Side-chain changes in a minibinder against a bacterial Sel1 repeat family protein

The starting design is an 80-residue helical minibinder that lays its third helix across a bacterial Sel1 repeat family protein, with its first helix supplying further contacts. All structures and binding effects here are computed rather than measured, and may be mistaken.

Target sequence: MKKIALLTTAGLLLSLQVEMASAASIKSAQRAFDAKDYASALTELTPLAKEGDPAALNLLGQMYEHGWGVDTDLETAQRYYERGARQGHLDSVNSLRALKNKAYKAEFDKIKPDADAGDAEAQNRVGEMYEFGQGVKRDIDAAFSWYQKSADQGNVTAWHNLGRCYNFGTGVEQNYATAEQWYRKAAEQGHQDAMFFLGTLYATNHGGDDSAESDVIAYAWMHNAAALGNPTAQAIESRLKMKLSESQLGEAEALANDYKTRYVTPFSK

Starting design: DFKEEVFKFIEKFIEILKAELKAEEEDDDDDEEIYEVEEELEKIEDLKEELEDTDDDDDEVIIAILMELRYRYYRFQNML

The predicted pose of the binder on its target:
């Protein structure tokens, strides 16, 4: 009885002392950081960040971003900011965004000359950067134009991106038939997302191939997209499987296997 | 159920947008960014209402909603 009570009391006091020491340590670490004593800041912040303290994660992220007390390492800085941001730490969310924006600007400045010189992969990536405002002001008309240049050179990702532009009306008038044509070109070259989006056109009755029921064709594309790791395709495939008659499912599975043989297997690593 | 999985995706996306909006307001020196996040949140909430009004077996509409959600989530992830 007395030994048990003593251990419980000692455990409680130790827990309180650890909590008080941890709070003081983050304040002490912050003071060292603010004083530019980065050797001390690093020593104090490292165990706090290991415990997941979001302020410590953010301060370490800043140290690695700017090379303060450590060599500059932007990947490590990003990982620290991400850990803080996943906890909802607002300074870490803002630090992560600023780091990404700086990285995007550097990427754009690096690849834009290659795109201007006609490099198809650079043209597609510049198109994506314009579509999403990455390193440049968002411009969907420019994005569409750059995708077209890349697509004219046979870039498969640009074919998928054009399909998406027509599917959603991004920089061009929306058109399901044109979207299908571009998605099909990409899907038939093993492009996984194009298989998924092509399948969605058939699942929503926007596909133009009437050689089979739309849900049969949708299943065949969704099955392959799901097998390649698309969890949304897996959900849609499962639902289509419940809708199809036994005869239609047999047809759909045969078609899915034909698509696998022609469009998946040749592109496997 | 399929409709319920789409609701889970919507709820997760709304949570992320609300967190982003809070971060923008507290770091706020650009009202344009706050407005863009608010517009996106409104659109996702409109899709949630549309899904609520959709019959559980209307797969064509449910899949169309899911596709718009996937596109907007993809766009949002790449705009961050």
């Amino acid at each position: 009885m007395k030994k048990i009570a003593l251990l419980t009391t000692a455990g409680l006091l130790l827990s309180l002392q650890v909590e008080m020491a941890s709070a003081a340590s983050i304040k002490s670490a912050q003071r060292a950081f603010d004083a530019k004593d980065y050797a001390s800041a690093l020593t104090e912040l490292t165990p706090l960040a290991k415990e997941g303290d979001p302020a410590a994660l953010n301060l370490l992220g800043q140290m690695y971003e700017h090379g303060w007390g450590v060599d500059t390492d932007l990947e490590t800085a990003q990982r620290y900011y991400e850990r803080g941001a996943r906890q909802g730490h607002l300074d870490s969310v803002n630090s992560l965004r600023a780091l990404k924006n700086k990285a995007y600007k550097a990427e754009f400045d690096k690849i834009k000359p290659d795109a201007d010189a006609g490099d198809a992969e650079a043209q597609n990536r510049v198109g994506e950067m314009y579509e999403f405002g990455q390193g440049v002001k968002r411009d969907i008309d420019a994005a569409f134009s750059w995708y077209q240049k890349s697509a004219d050179q046979g870039n498969v990702t640009a074919w998928h991106n054009l399909g998406r532009c027509y599917n959603f009306g991004t920089g061009v008038e929306q058109n399901y038939a044109t979207a299908e044509q571009w998605y099909r070109k990409a899907a038939e070259q093993g492009h996984q997302d194009a298989m998924f989006f092509l399948g969605t056109l058939y699942a929503t009755n926007h596909g133009g191939d009437d050689s089979a029921e739309s849900d049969v064709i949708a299943y065949a594309w969704m099955h392959n997209a799901a097998a390649l790791g698309n969890p949304t395709a897996q959900a849609i495939e499962s639902r289509l499987k419940m809708k199809l008659s036994e005869s239609q499912l047999g047809e759909a599975e045969a078609l899915a296997n034909d698509y696998k043989t022609r469009y998946v297997t040749p592109f496997s690593k | 159920d399929f409709k319920e999985e789409v609701f889970k995706f919507i709820e997760k996306f709304i949570e992320i947008l609300k967190a982003e909006l809070k971060a923008e307001e507290e770091d706020d020196d650009d009202d344009e960014e706050i407005y863009e996040v608010e517009e996106e949140l409104e659109k996702i909430e409109d899709l949630k209402e549309e899904l609520e009004d959709t019959d559980d077996d209307d797969d064509e509409v449910i899949i169309a909603i899911l596709m718009e959600l996937r596109y907007r989530y993809y766009r949002f992830q790449n705009m961050l």

Binder helix 3 runs from D59, paired with target R239, past the target's aromatic F197 and F168, to N78 and M79 against target F132. On helix 1, binder E20 and E24 form salt bridges with target R97. Each candidate modifies the current lead, initially this design.

Binding to the target after R75Q is tentatively predicted to improve. On binder helix 3, R75 rests against target F132 but lies near the similarly charged target R138. Glutamine keeps the ring contact and hydrogen-bonds to target E131 and R138, so the gain probably comes from exchanging repulsion for polar pairing. This candidate becomes the current lead.

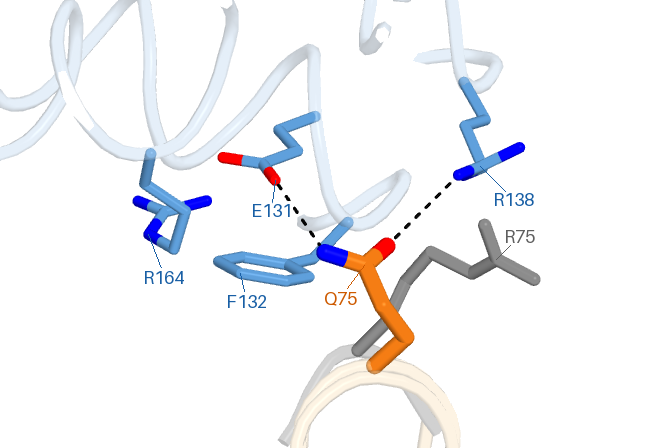
R75Q with target E131, F132, R138 and R164; in close-ups the old side chain is gray, the new one orange and target residues blue. Dashes in these pictures mark polar contacts in a single prediction; the text counts only contacts that most of the models share.

The A19Y+D59G+E60Y+R70Q form of the binder is predicted to grip the target far less tightly. In the current lead, A19 on helix 1 has no stable partner, while on helix 3 D59 forms a salt bridge with target R239, and E60 and R70 hydrogen-bond to target N205 and T232, respectively. The candidate cannot be placed reliably, so its contacts are unknown. Lost polar anchors or a helix loosened by glycine could contribute, but no change can be singled out.

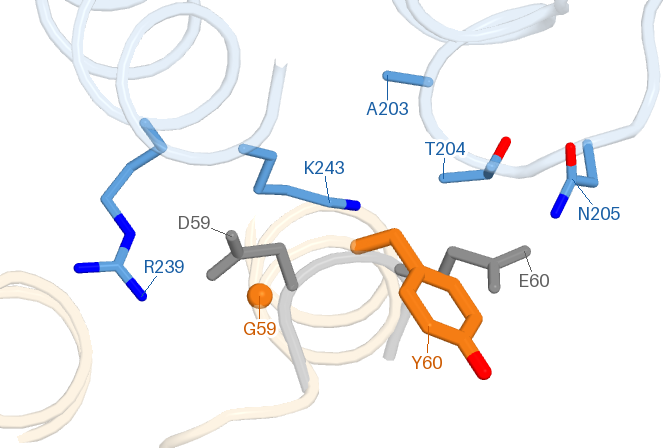
E60Y and D59G, laid onto the earlier design's pose, with target A203, T204, N205, R239 and K243.

Versus the current lead, E5M is expected to bind about equally well. E5 on binder helix 1 has no lasting contact, whereas methionine reaches target A235. This small nonpolar contact apparently adds little, and the change is dropped.

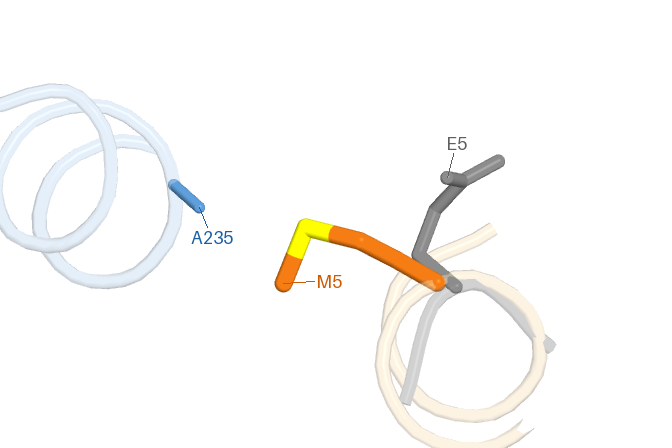
E5M with target A235.

A19R+E33L+M67A+E68Q registers as a possible gain in predicted affinity. L33 on binder helix 2 newly leans against target R97, while R19 only grazes target G88 and L90. On helix 3, alanine at 67 keeps target T200 but gives up methionine's contacts with target F196 and F197, and Q68 settles against target F168, which glutamate hardly reached. Elsewhere, binder D59 gains a salt bridge to target K243, and binder Q75 loses its bond to target R138. Uncharged side chains may fit better at 33 and 68, but no change is tested alone. All four are carried forward.

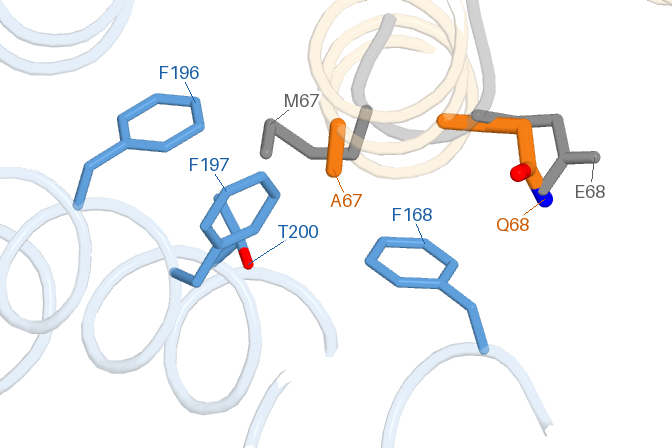
M67A and E68Q with target F168, F196, F197 and T200.

The E36N substitution is roughly neutral for computed affinity. Both side chains at this position on binder helix 2 only skim target R138, which may explain why the charge matters little. The current lead stands.

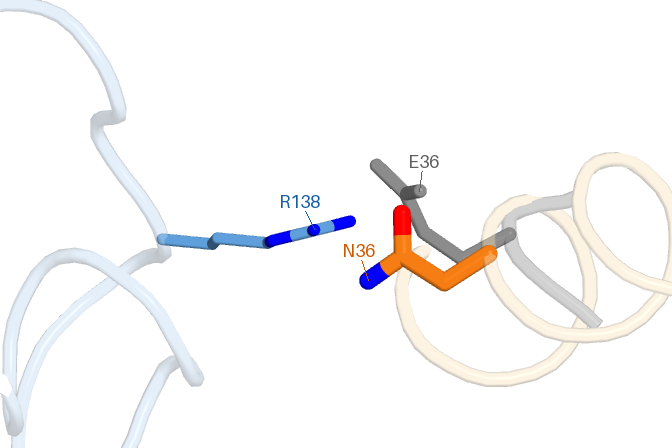
E36N with target R138.

Binding after A23F+D59W+Y71V+Y74F is provisionally predicted to fall sharply. On binder helix 1, F23 still meets target L90 and V93 but loses a backbone hydrogen bond to target N94. On helix 3, W59 lies against target D215, L240 and K243, giving up the salt bridges to target R239 and K243. V71 retains target R164, F168 and F197 without tyrosine's bond to target T170, and F74 stays on target F132. Lost polar pairing is a plausible cause, though the changes are not separated. None is kept.

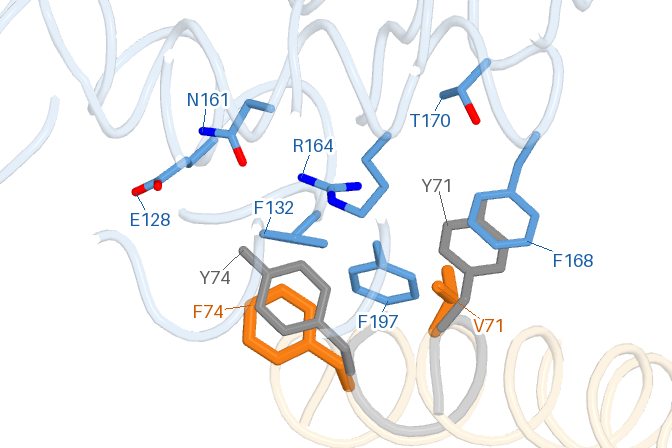
Y71V and Y74F with target F132, R164, F168, T170 and F197.

Compared with the current lead, Y71N binds about as well in the prediction. Asparagine loses the bond to target T170 but forms one to target R164 and still touches target F168 and F197. A ring at binder position 71 thus seems dispensable, at least when another hydrogen bond is available. Y71 remains.

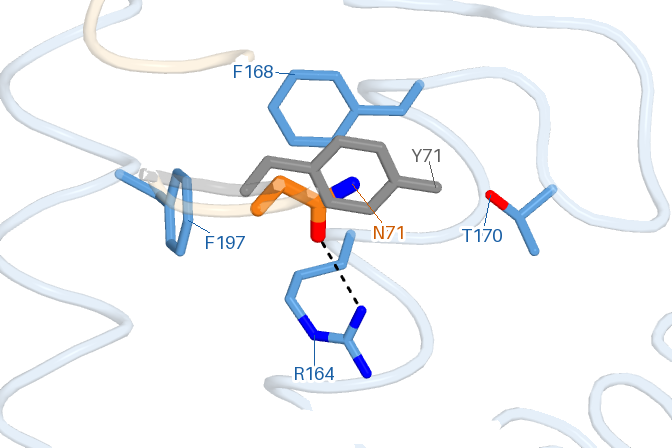
Y71N with target R164, F168, T170 and F197.

The N78Q form is modelled as holding the target about as tightly. Near the end of binder helix 3, either amide rests on target F132, and the backbone hydrogen bond to target Q134 persists. The extra length appears to offer nothing and is not adopted.

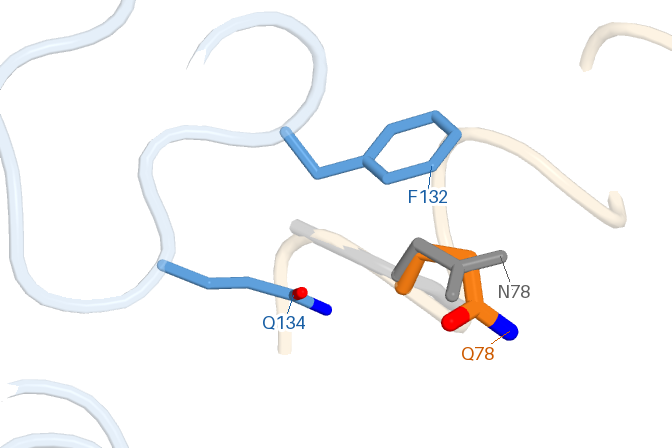
N78Q with target F132 and Q134.

For R70V, the prediction points to a possible affinity gain. R70, in the middle of binder helix 3, contacts target F196 and hydrogen-bonds to target T232. Valine forgoes that bond and nestles against target F196, F197 and T232, suggesting that this aromatic patch prefers a compact hydrophobic group to a long charged one. Binder D27 also gains a hydrogen bond to target N94, and binder F2 reaches target I236. This candidate becomes the current lead.

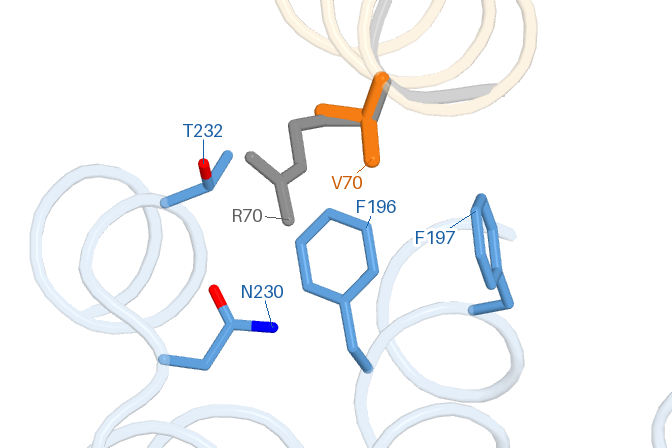
R70V with target F196, F197, N230 and T232.

The D29I substitution leaves predicted affinity essentially unchanged. Position 29 lies in a binder loop where neither side chain engages the target consistently, and D29 is retained.

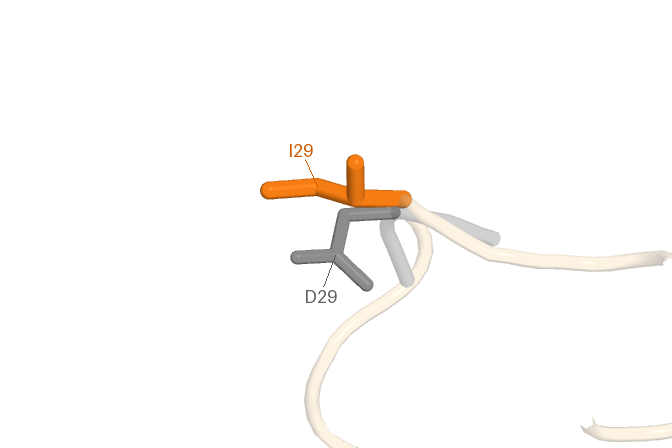
D29I, with no target residue near enough to be drawn.

Modelled binding after E20Q is tentatively unchanged. Binder helix 1 loses a salt bridge to target R97, which glutamine merely brushes. Binder E24 also pairs with that arginine and may make the loss tolerable. The change is set aside.

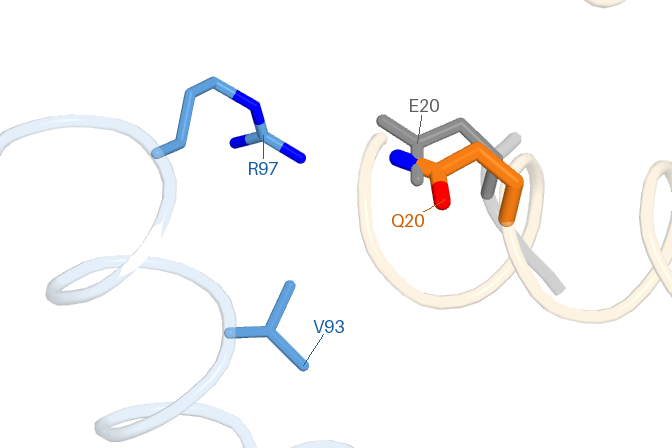
E20Q with target V93 and R97.

The E24Y form is expected to grip about as firmly as the current lead. Tyrosine lies along target R97 in place of the salt bridge. Nearby, binder R19 and K22 gain contacts, while binder D27 loses its bond to target N94. These shifts may cancel, and E24 stays.

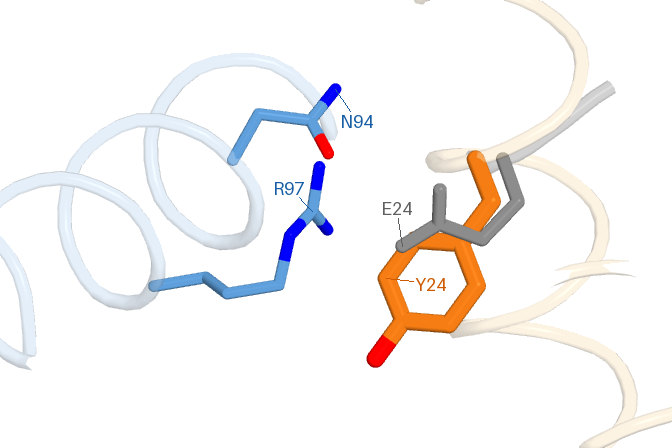
E24Y with target N94 and R97.

Against the current lead, L66V is predicted to bind similarly. L66 on binder helix 3 sits against target T232 and I236, which the shorter valine scarcely reaches, and binder V70 also loses touch with target T232. The contacts do not explain why this looser fit is tolerated. Leucine is kept.

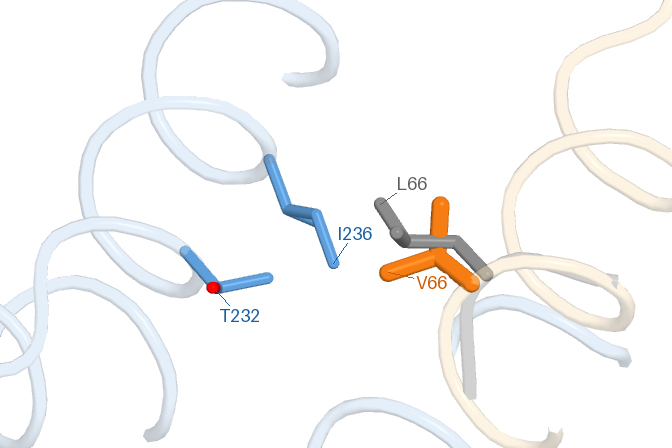
L66V with target T232 and I236.

A23H registers as possibly having no effect on predicted affinity. Alanine on binder helix 1 now only grazes target L90 and V93. Histidine makes fuller contact with that leucine, but binder D27 fits less closely against target N94, perhaps offsetting it. The current lead is unchanged.

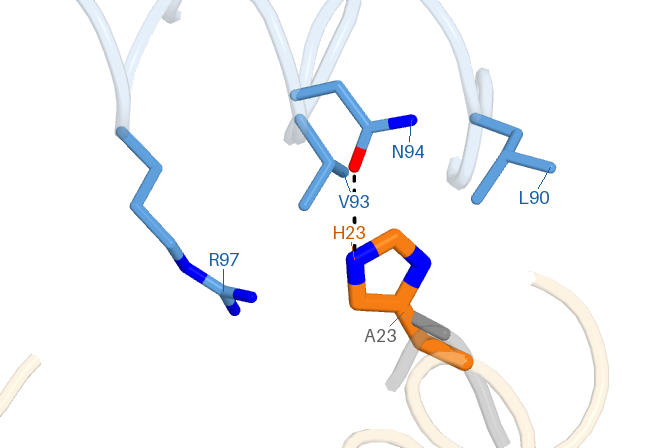
A23H with target L90, V93, N94 and R97.

The combined R19M+E20K+L33A+L80Y substitution is about neutral for predicted affinity. Binder position 19 stays unengaged, K20 replaces a salt bridge with a positive charge beside target R97, and A33 loses contact with that arginine. At the binder's previously free terminus, Y80 meets target R97, K100, N101 and Y104 and forms a main-chain hydrogen bond with target F132. These gains may balance the losses, but Y80 is not tested alone. The set is not carried forward.

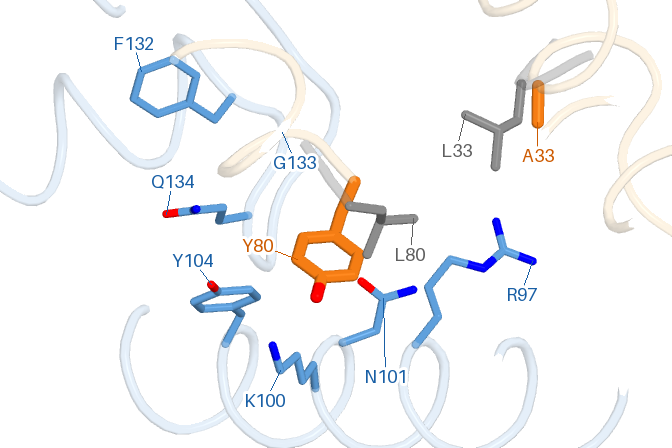
L80Y and L33A, with the old binder laid onto the new pose, beside target R97, K100, N101, Y104 and F132.

Binding after N78M is provisionally computed to stay about the same. Like glutamine earlier, methionine preserves the contact with target F132 and the backbone bond to target Q134, so side-chain identity seems to matter little here. N78 is retained.

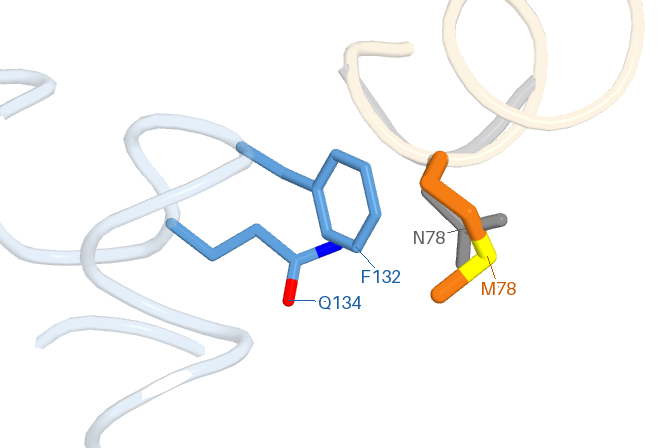
N78M with target F132 and Q134.

The best design overall is A19R+E33L+M67A+E68Q+R70V+R75Q. It is predicted to bind far better than the starting design, and its interface is modelled with confidence.

Final design: DFKEEVFKFIEKFIEILKRELKAEEEDDDDDELIYEVEEELEKIEDLKEELEDTDDDDDEVIIAILAQLVYRYYQFQNML

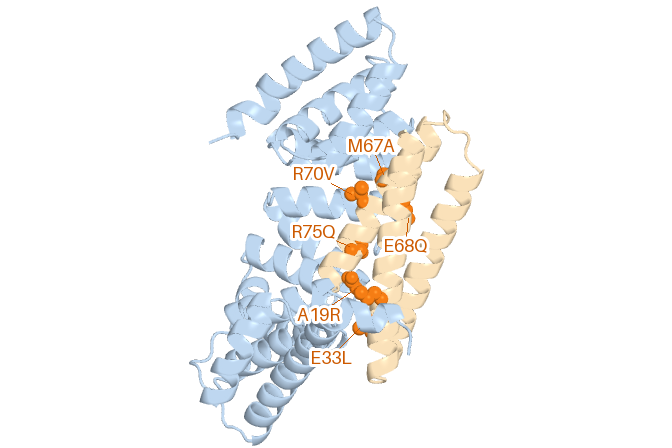
The final complex, with the target pale blue, the binder pale orange and side chains that differ from the start as orange spheres.

The predictions favor an interface carried by binder helix 3. The clearest preferences are a compact hydrophobic residue at 70, against target F196 and F197, and a neutral polar residue at 75, beside target E131, F132 and R138. Small A67, neutral Q68, nonpolar L33 and R19 are supported only as a group. Binder F2, I63 and L66 provide nonpolar cover around target I236, and binder Y74 and M79 flank target F132. Position 71 accepts tyrosine or asparagine, both hydrogen-bonding, while 20, 23, 24, 66 and 78 tolerate the single changes tried.

The predictions argue against arginine at 70 or 75, and show no benefit from added hydrophobicity at peripheral positions 5 and 29. They also suggest keeping acidic D59 opposite target R239 and hydrogen-bonding E60 beside target N205. Both large predicted losses remove D59 along with other polar contacts, so stripping several such anchors at once is best avoided, although their individual worth remains unresolved.